A binder for the plant Sm-like protein LSM1B faces a mixed chemical problem. The site combines a strand edge, whose backbone needs hydrogen-bond partners, with hydrophobic side chains and scattered charges on the surrounding strands, helices and loops. Covering the greasy parts means accommodating the polar groups beside them.

The target sequence is: MSWAGPEEIYLSTSLASYLDRKLLVLLRDGRKLMGTLRSFDQFANAVLEGACERVIVGEQYCDIPLGLYVIRGENVVLIGELDTEREELPPHMIRVSEAEIKRAQKVEREASELRGTMRKRMEFLDFD

The starting minibinder, 76 residues long, is: SELREVRLSVPALPPDGIYSRYFLAFLEYRGRPIVVVARVRRRGSRLDVVFFVEEPVDEEMMDLLREVVEIVRELQ

Predicted starting complex, target first:
């Protein structure tokens, strides 16, 4: 039983029911962490054991091991228990290495910056 | 205490392989921190989200809940 039910709103009661459960945590910087909840406090500072960061770029992904990881409650956006019946990724998602996913992130970041630069250059056409 | 249900339905995105049926959303409402429970259910091409809130469901709350729905939609 992962949750006591949707009617329970108290943070400490909700997190207590998650002890020793595998969680997804979305942080304010966009990182998605997965790991087993081992401790927490009233401010949602939490310790995950066996933690990893799931990085997804397009159809590629990597789960980067973090080990024992301390989450600051101030950085938490969402917490949910991972649904073990749906943990498997769609078959089109391609698992890649940490080196490969980091390279893919860099390429995507650079492509996004280039698209912004190209847009700015087109906006300067009026100035010749 | 009174618990209000707010139901929102949006087009689902293709799955990215991270699924949860319940989320705790950490929000700031009228300058104070609150936590809202979201129940998420994918029904075909739609994502149905039900929020359970103790706070009034005014325009500021609705704006916050819509933002949470977008975040959840991208996670599912």
């Amino acid at each position: 039983m992962s949750w006591a039910g949707p009617e329970e709103i108290y943070l400490s009661t909700s997190l207590a029911s998650y002890l020793d459960r595998k969680l997804l945590v979305l942080l304010r910087d966009g990182r998605k962490l997965m790991g087993t909840l081992r401790s927490f406090d009233q401010f949602a500072n939490a310790v995950l054991e066996g933690a990893c960061e799931r990085v997804i770029v397009g159809e590629q992904y990597c789960d980067i091991p973090l080990g024992l990881y301390v989450i600051r409650g101030e950085n938490v956006v969402l917490i949910g228990e991972l649904d073990t019946e749906r943990e498997e990724l769609p078959p089109h998602m391609i698992r890649v290495s940490e080196a490969e996913i980091k390279r893919a992130q860099k390429v995507e970041r650079e492509a996004s910056e280039l698209r912004g630069t190209m847009r700015k250059r087109m906006e300067f056409l009026d100035f010749d | 205490s009174e618990l209000r249900e707010v139901r929102l339905s949006v087009p689902a995105l293709p799955p990215d392989g991270i699924y949860s049926r319940y989320f705790l959303a950490f929000l700031e409402y009228r300058g104070r921190p609150i936590v809202v429970v979201a129940r998420v259910r994918r029904r075909g091409s739609r994502l149905d989200v039900v929020f359970f809130v103790e706070e009034p469901v005014d325009e500021e709350m609705m704006d916050l809940l819509r933002e949470v729905v977008e975040i959840v939609r991208e996670l599912q």

All structures and binding effects here are computational estimates that only experiments could confirm. Each trial makes one or more swaps in the template, the best design so far, and is compared with it.

Trial 1 is F26V. On the binder's second strand, F26 contacts target L11, A44, V76, V77 and I79, and pairs its backbone with V77. The variant ranks worse. No reliable pose emerges, so its contacts are unknown, but valine is probably too short to fill this hydrophobic pocket.

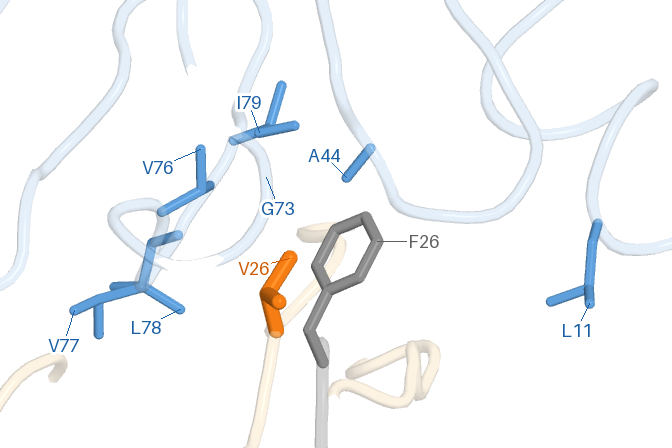
F26V, with the old side chain gray, the new one orange, and target residues including L11, A44 and V77 blue. Only one of the repeated predictions is pictured each time, with dashes for its possible hydrogen bonds; the text goes by what most predictions agree on, which may be fewer bonds.

Trial 2, L24M, alters a residue on the same strand that lies against target S14 and Y18 and shares a backbone hydrogen bond with I79. The ranking hardly moves, and the template stays. Methionine keeps Y18 and the backbone bond but loses S14, suggesting some latitude in hydrophobic shape.

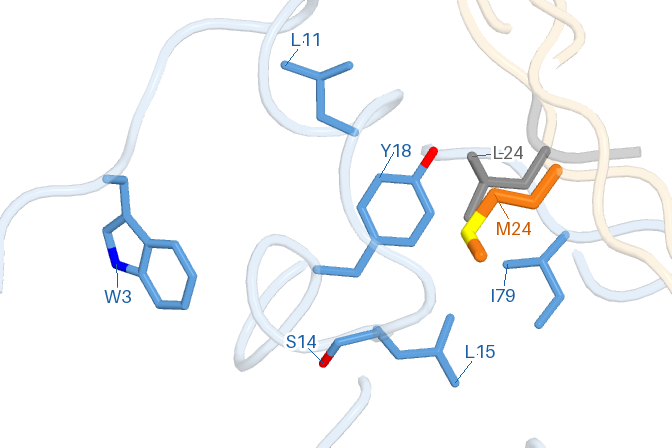
L24M beside target S14, L15, Y18 and I79.

Trial 3, F26Y, adds a hydroxyl to the ring lodged among target L11, A44 and V77. This design is inferior by the score and cannot be placed with confidence. The pocket may lack room or a partner for the hydroxyl. Together with valine, this suggests a need for both bulk and nonpolar character.

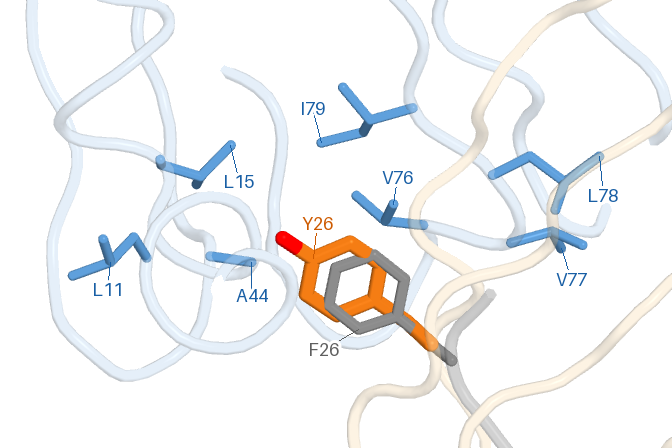
F26Y among target L11, A44, V77 and I79.

Trial 4, E54R, reverses the charge of a binder loop residue that only grazes target I9. The modelled interface improves, and the swap enters the template. Arginine settles against target Y10 and the pose shifts, costing binder I18 its packing and binder S20 a hydrogen bond. Removing a negative charge near the target helix that carries E7 may be what helps.

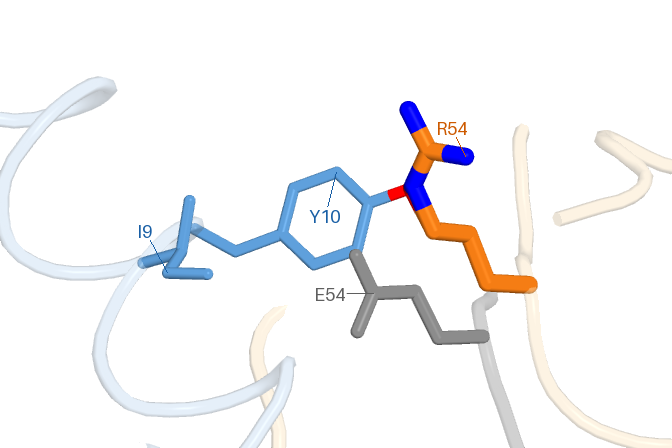
E54R near target I9 and Y10.

Trial 5, R54T, replaces that arginine on target Y10 with a small neutral residue. The two rank about equally, so arginine remains. Threonine also reaches Y10, which suggests that the earlier gain does not require a positive charge.

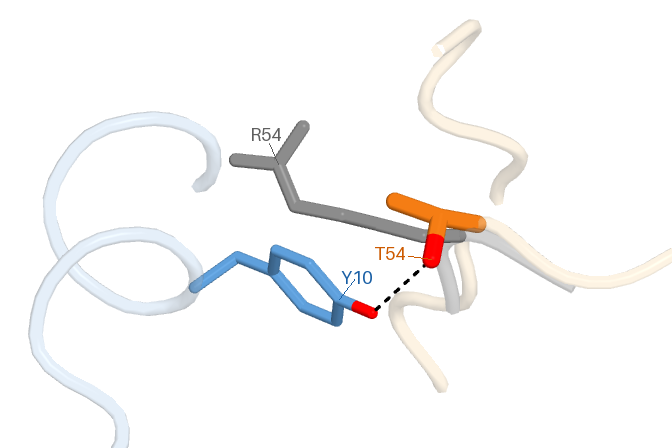
R54T next to target Y10.

In trial 6, E67K changes a position on the binder's helix that brushes target F124. The score is essentially unchanged, and glutamate stays. Lysine rests more fully on F124, a reminder that an added contact need not bring a benefit.

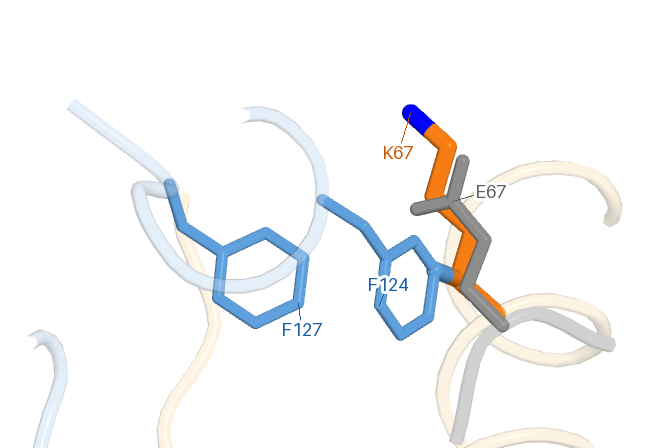
E67K with target F124 and F127.

Trial 7 is S20L, at a binder loop serine that now has no stable contact with the target. The variant ranks better and becomes the template. In a shifted pose, leucine lies on target L24 and G80, while target D83 gains a backbone hydrogen bond from binder Y19 and a salt bridge from binder R21. Covering this nonpolar patch plausibly seats the whole loop.

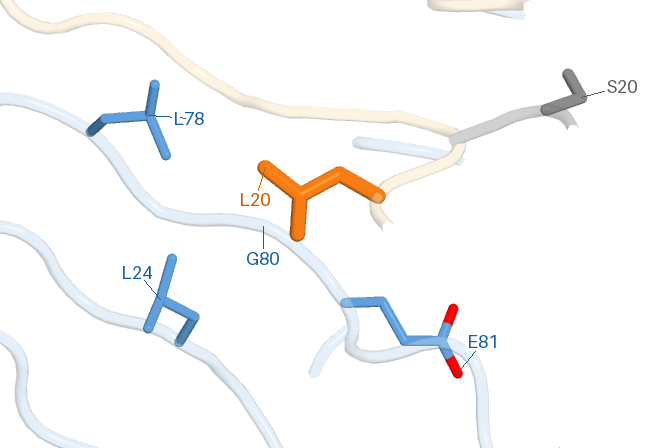
S20L by target L24, L78, G80 and E81, with the old binder overlaid on the new pose.

Trial 8, Y22R, replaces a second-strand tyrosine in only glancing contact with target Y18, I79, G80 and E81. The result is far superior by the score and is carried forward. Arginine hydrogen-bonds to target S17, lies against Y18 and forms a salt bridge with E81. The backbones of binder positions 21 and 22 now both bond to target E81, so shedding the ring may let the strands pair more completely.

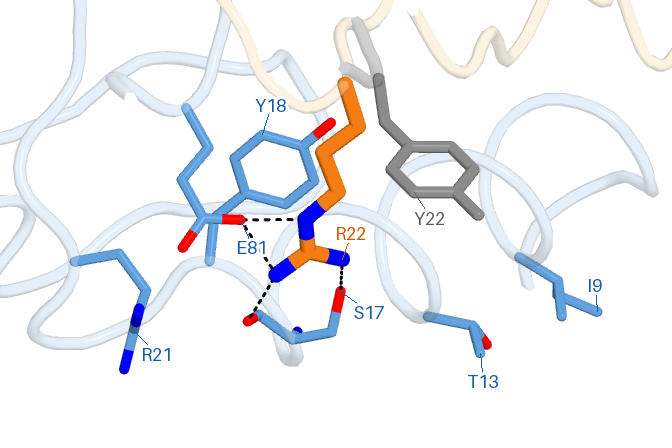
Y22R amid target S17, Y18, R21 and E81.

Trial 9 makes the swap R21K, where the binder's arginine has a backbone bond and a salt bridge to target E81 and touches D83. The design ranks level with the template, which is retained. Lysine preserves these interactions and adds target L82, so either long cation appears to serve.

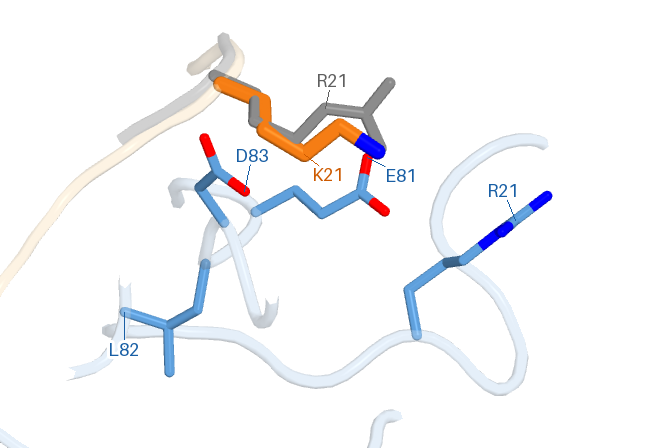
R21K alongside target E81, L82 and D83.

Trial 10 combines R21K+R22S+R43E. Binder R21 and R22 both engage target E81, R22 also holds S17 and Y18, and binder R43 has no lasting contact. The modelled interface neither improves nor deteriorates, and no swap is kept. Serine loses the salt bridge and the S17 bonds, but retains backbone pairing with E81 and hydrogen-bonds to Y18. Binder K21 behaves as before, and E43 stays clear. Although the other swaps could compensate, the large gain at position 22 may owe more to strand pairing than to charge.

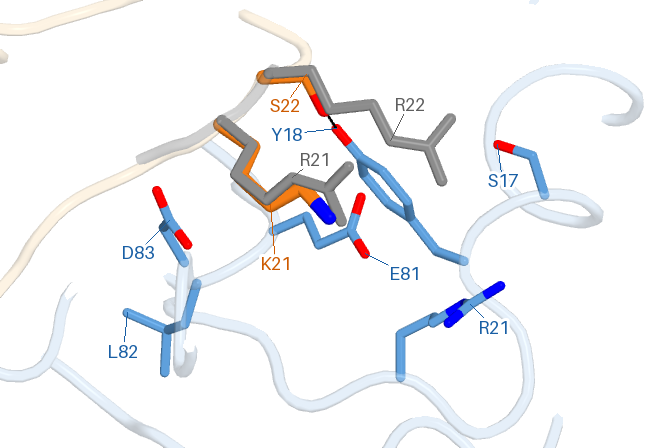
R22S and R21K with target S17, Y18, E81 and D83.

Trial 11 is L3E+D16T+V37A. Binder L3 skims target Y10, D16 skims P90 and H92, and V37 on the third strand presses on Y10. The combination ranks better, and all three swaps join the template. Binder E3 hydrogen-bonds to Y10, A37 eases away from it, and T16 makes only light contacts. Elsewhere, binder P15, I18 and I34 gain packing on target P90, R54 and E7, respectively. The binder may sit more comfortably overall, but no single swap can take the credit.

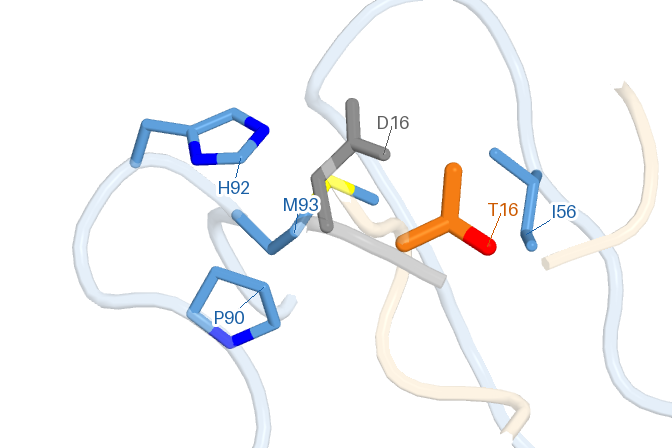
D16T near target I56, P90, H92 and M93.

Trial 12, E3D, shortens the side chain that bonds to target Y10. The ranking holds steady, and glutamate is retained. Aspartate makes no persistent contact, so that hydrogen bond seems to contribute little by itself.

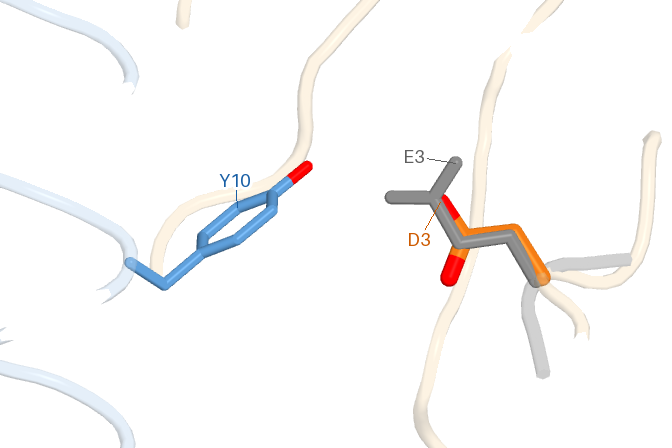
E3D beside target Y10.

Trial 13, L27K, puts a charge at a second-strand position that just reaches target F127. The design is comparable by the score, and leucine stays. Lysine finds no steady partner, and presumably there is little to lose at this peripheral position.

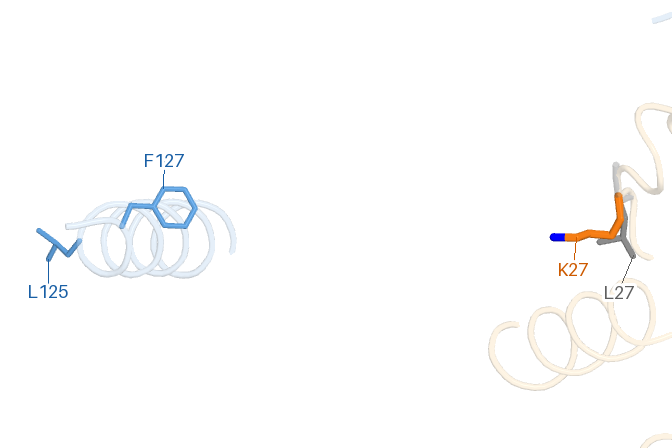
L27K near target L125 and F127.

Trial 14 brings together R21K+D63R+L75I. Binder R21 runs along target E81, L82 and D83. On the binder's helix, D63 grazes target F124 and L75 contacts target L24 and K32. The variant ranks about the same and is set aside. Lysine forms a salt bridge with E81, R63 has no stable contact, and isoleucine trades target K32 for L26. The conservative swaps probably maintain similar packing, though opposing effects could cancel.

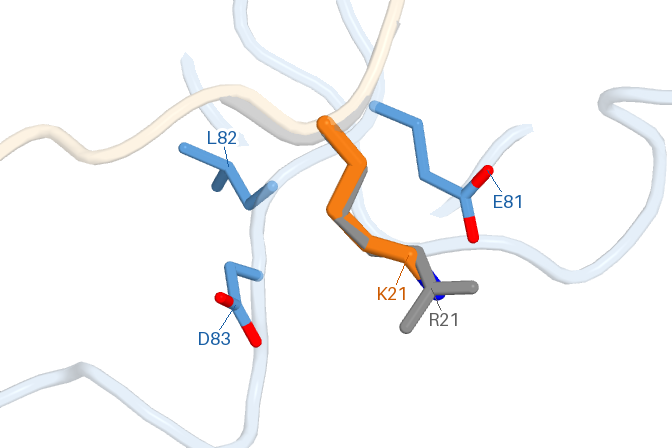
R21K against target E81, L82 and D83.

In trial 15, F52Y modifies a fourth-strand ring at the fringe of target Y10. There is no appreciable change in rank, so the template stands. Tyrosine's contact is just as faint, which likely explains why a hydroxyl is tolerated here, unlike at binder position 26.

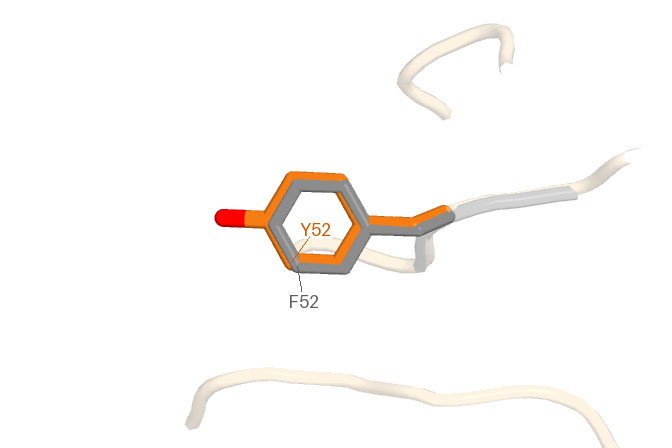
F52Y, with no target residue close enough to be drawn.

Trial 16, I71Y, enlarges a helix residue that rests on target L125. The modelled interface is about as good, and isoleucine remains. Tyrosine contacts target L26 instead, apparently exchanging one hydrophobic partner for another of similar value.

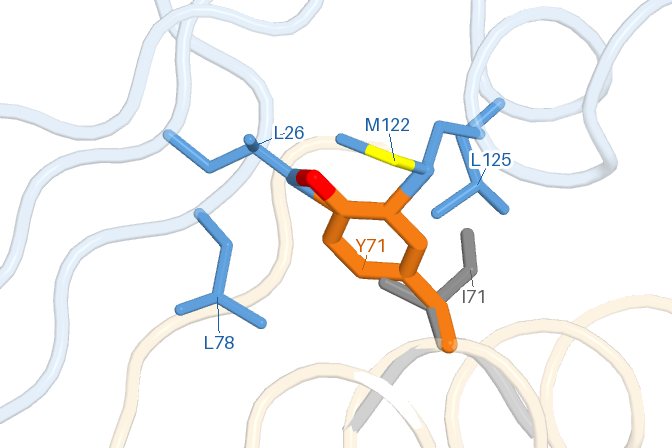
I71Y among target L26, L78, M122 and L125.

Trial 17 is R54H, at the binder arginine that now both lies on target Y10 and forms a salt bridge with E7. The designs rank alike, and arginine is kept. Histidine holds Y10 but loses the bridge, while binder R32 picks up one to E7. As with threonine, a non-acidic residue that reaches Y10 seems sufficient.

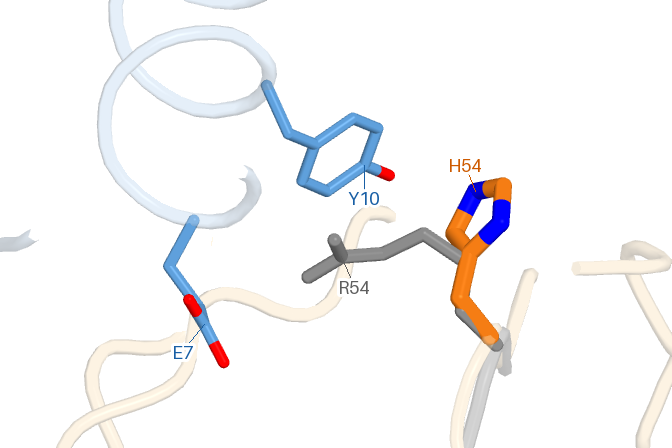
R54H with target E7 and Y10.

Trial 18 tests E28P+I34V+E74S. Binder E28 lightly touches target F127, I34 leans on target E7, and E74 forms a salt bridge with target R121. The score shows no real difference, and none is adopted. Proline packs against target L125 and F127, valine keeps E7, and serine gives up the bridge. The new packing may offset that loss, or neither may matter much.

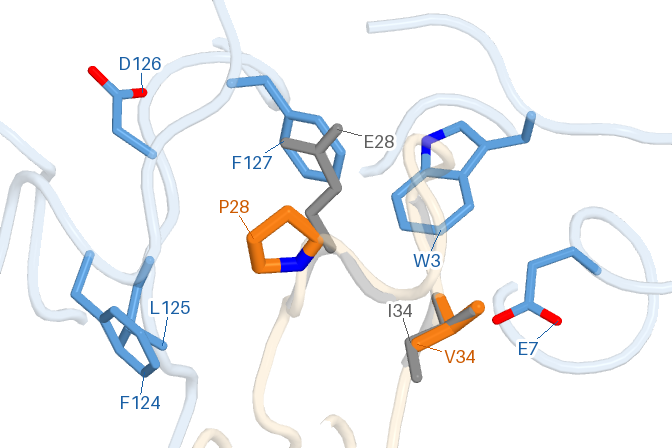
E28P and I34V with target W3, E7, L125 and F127.

Trial 19, I34H, places a polar ring at the third-strand position touching target E7. It ranks on a par with the template, which is unchanged. Histidine keeps the contact, suggesting that this spot does not need a branched hydrophobic residue.

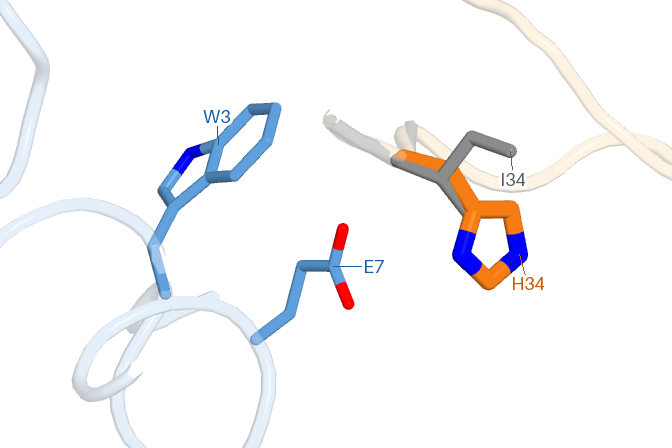
I34H next to target W3 and E7.

The best design overall is the one from trial 11, carrying L3E+D16T+S20L+Y22R+V37A+E54R. It ranks far better than the start, and its interface is predicted with confidence.

Its sequence is: SEEREVRLSVPALPPTGIYLRRFLAFLEYRGRPIVVAARVRRRGSRLDVVFFVREPVDEEMMDLLREVVEIVRELQ

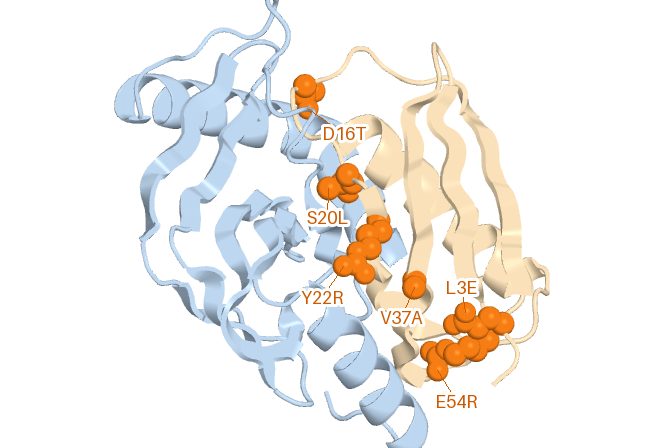
The whole final complex, with the target pale blue, the binder pale orange, and side chains that differ from the start as orange spheres.

The predictions favor a binder that extends the target's sheet, with backbone bonds from binder positions 26 and 24 to target V77 and I79, from 21 and 22 to E81, and from 19 to D83. Along this stretch, they favor phenylalanine at 26, leucine or methionine at 24, and leucine at 20 to cover target L24 and G80. Position 22 suits a polar residue compatible with strand pairing, with arginine the best supported, while 21 accepts arginine or lysine.

The surrounding positions are more forgiving. Binder position 54 can meet target Y10 with arginine, threonine or histidine, and E3, T16 and A37 are favored as a group. Helix positions 71 and 75 supply hydrophobic packing with some freedom of shape, and individual salt bridges at the rim appear to matter little. The choices to avoid, by these predictions, are a small or hydroxyl-bearing residue at 26, serine at 20, tyrosine at 22 and glutamate at 54.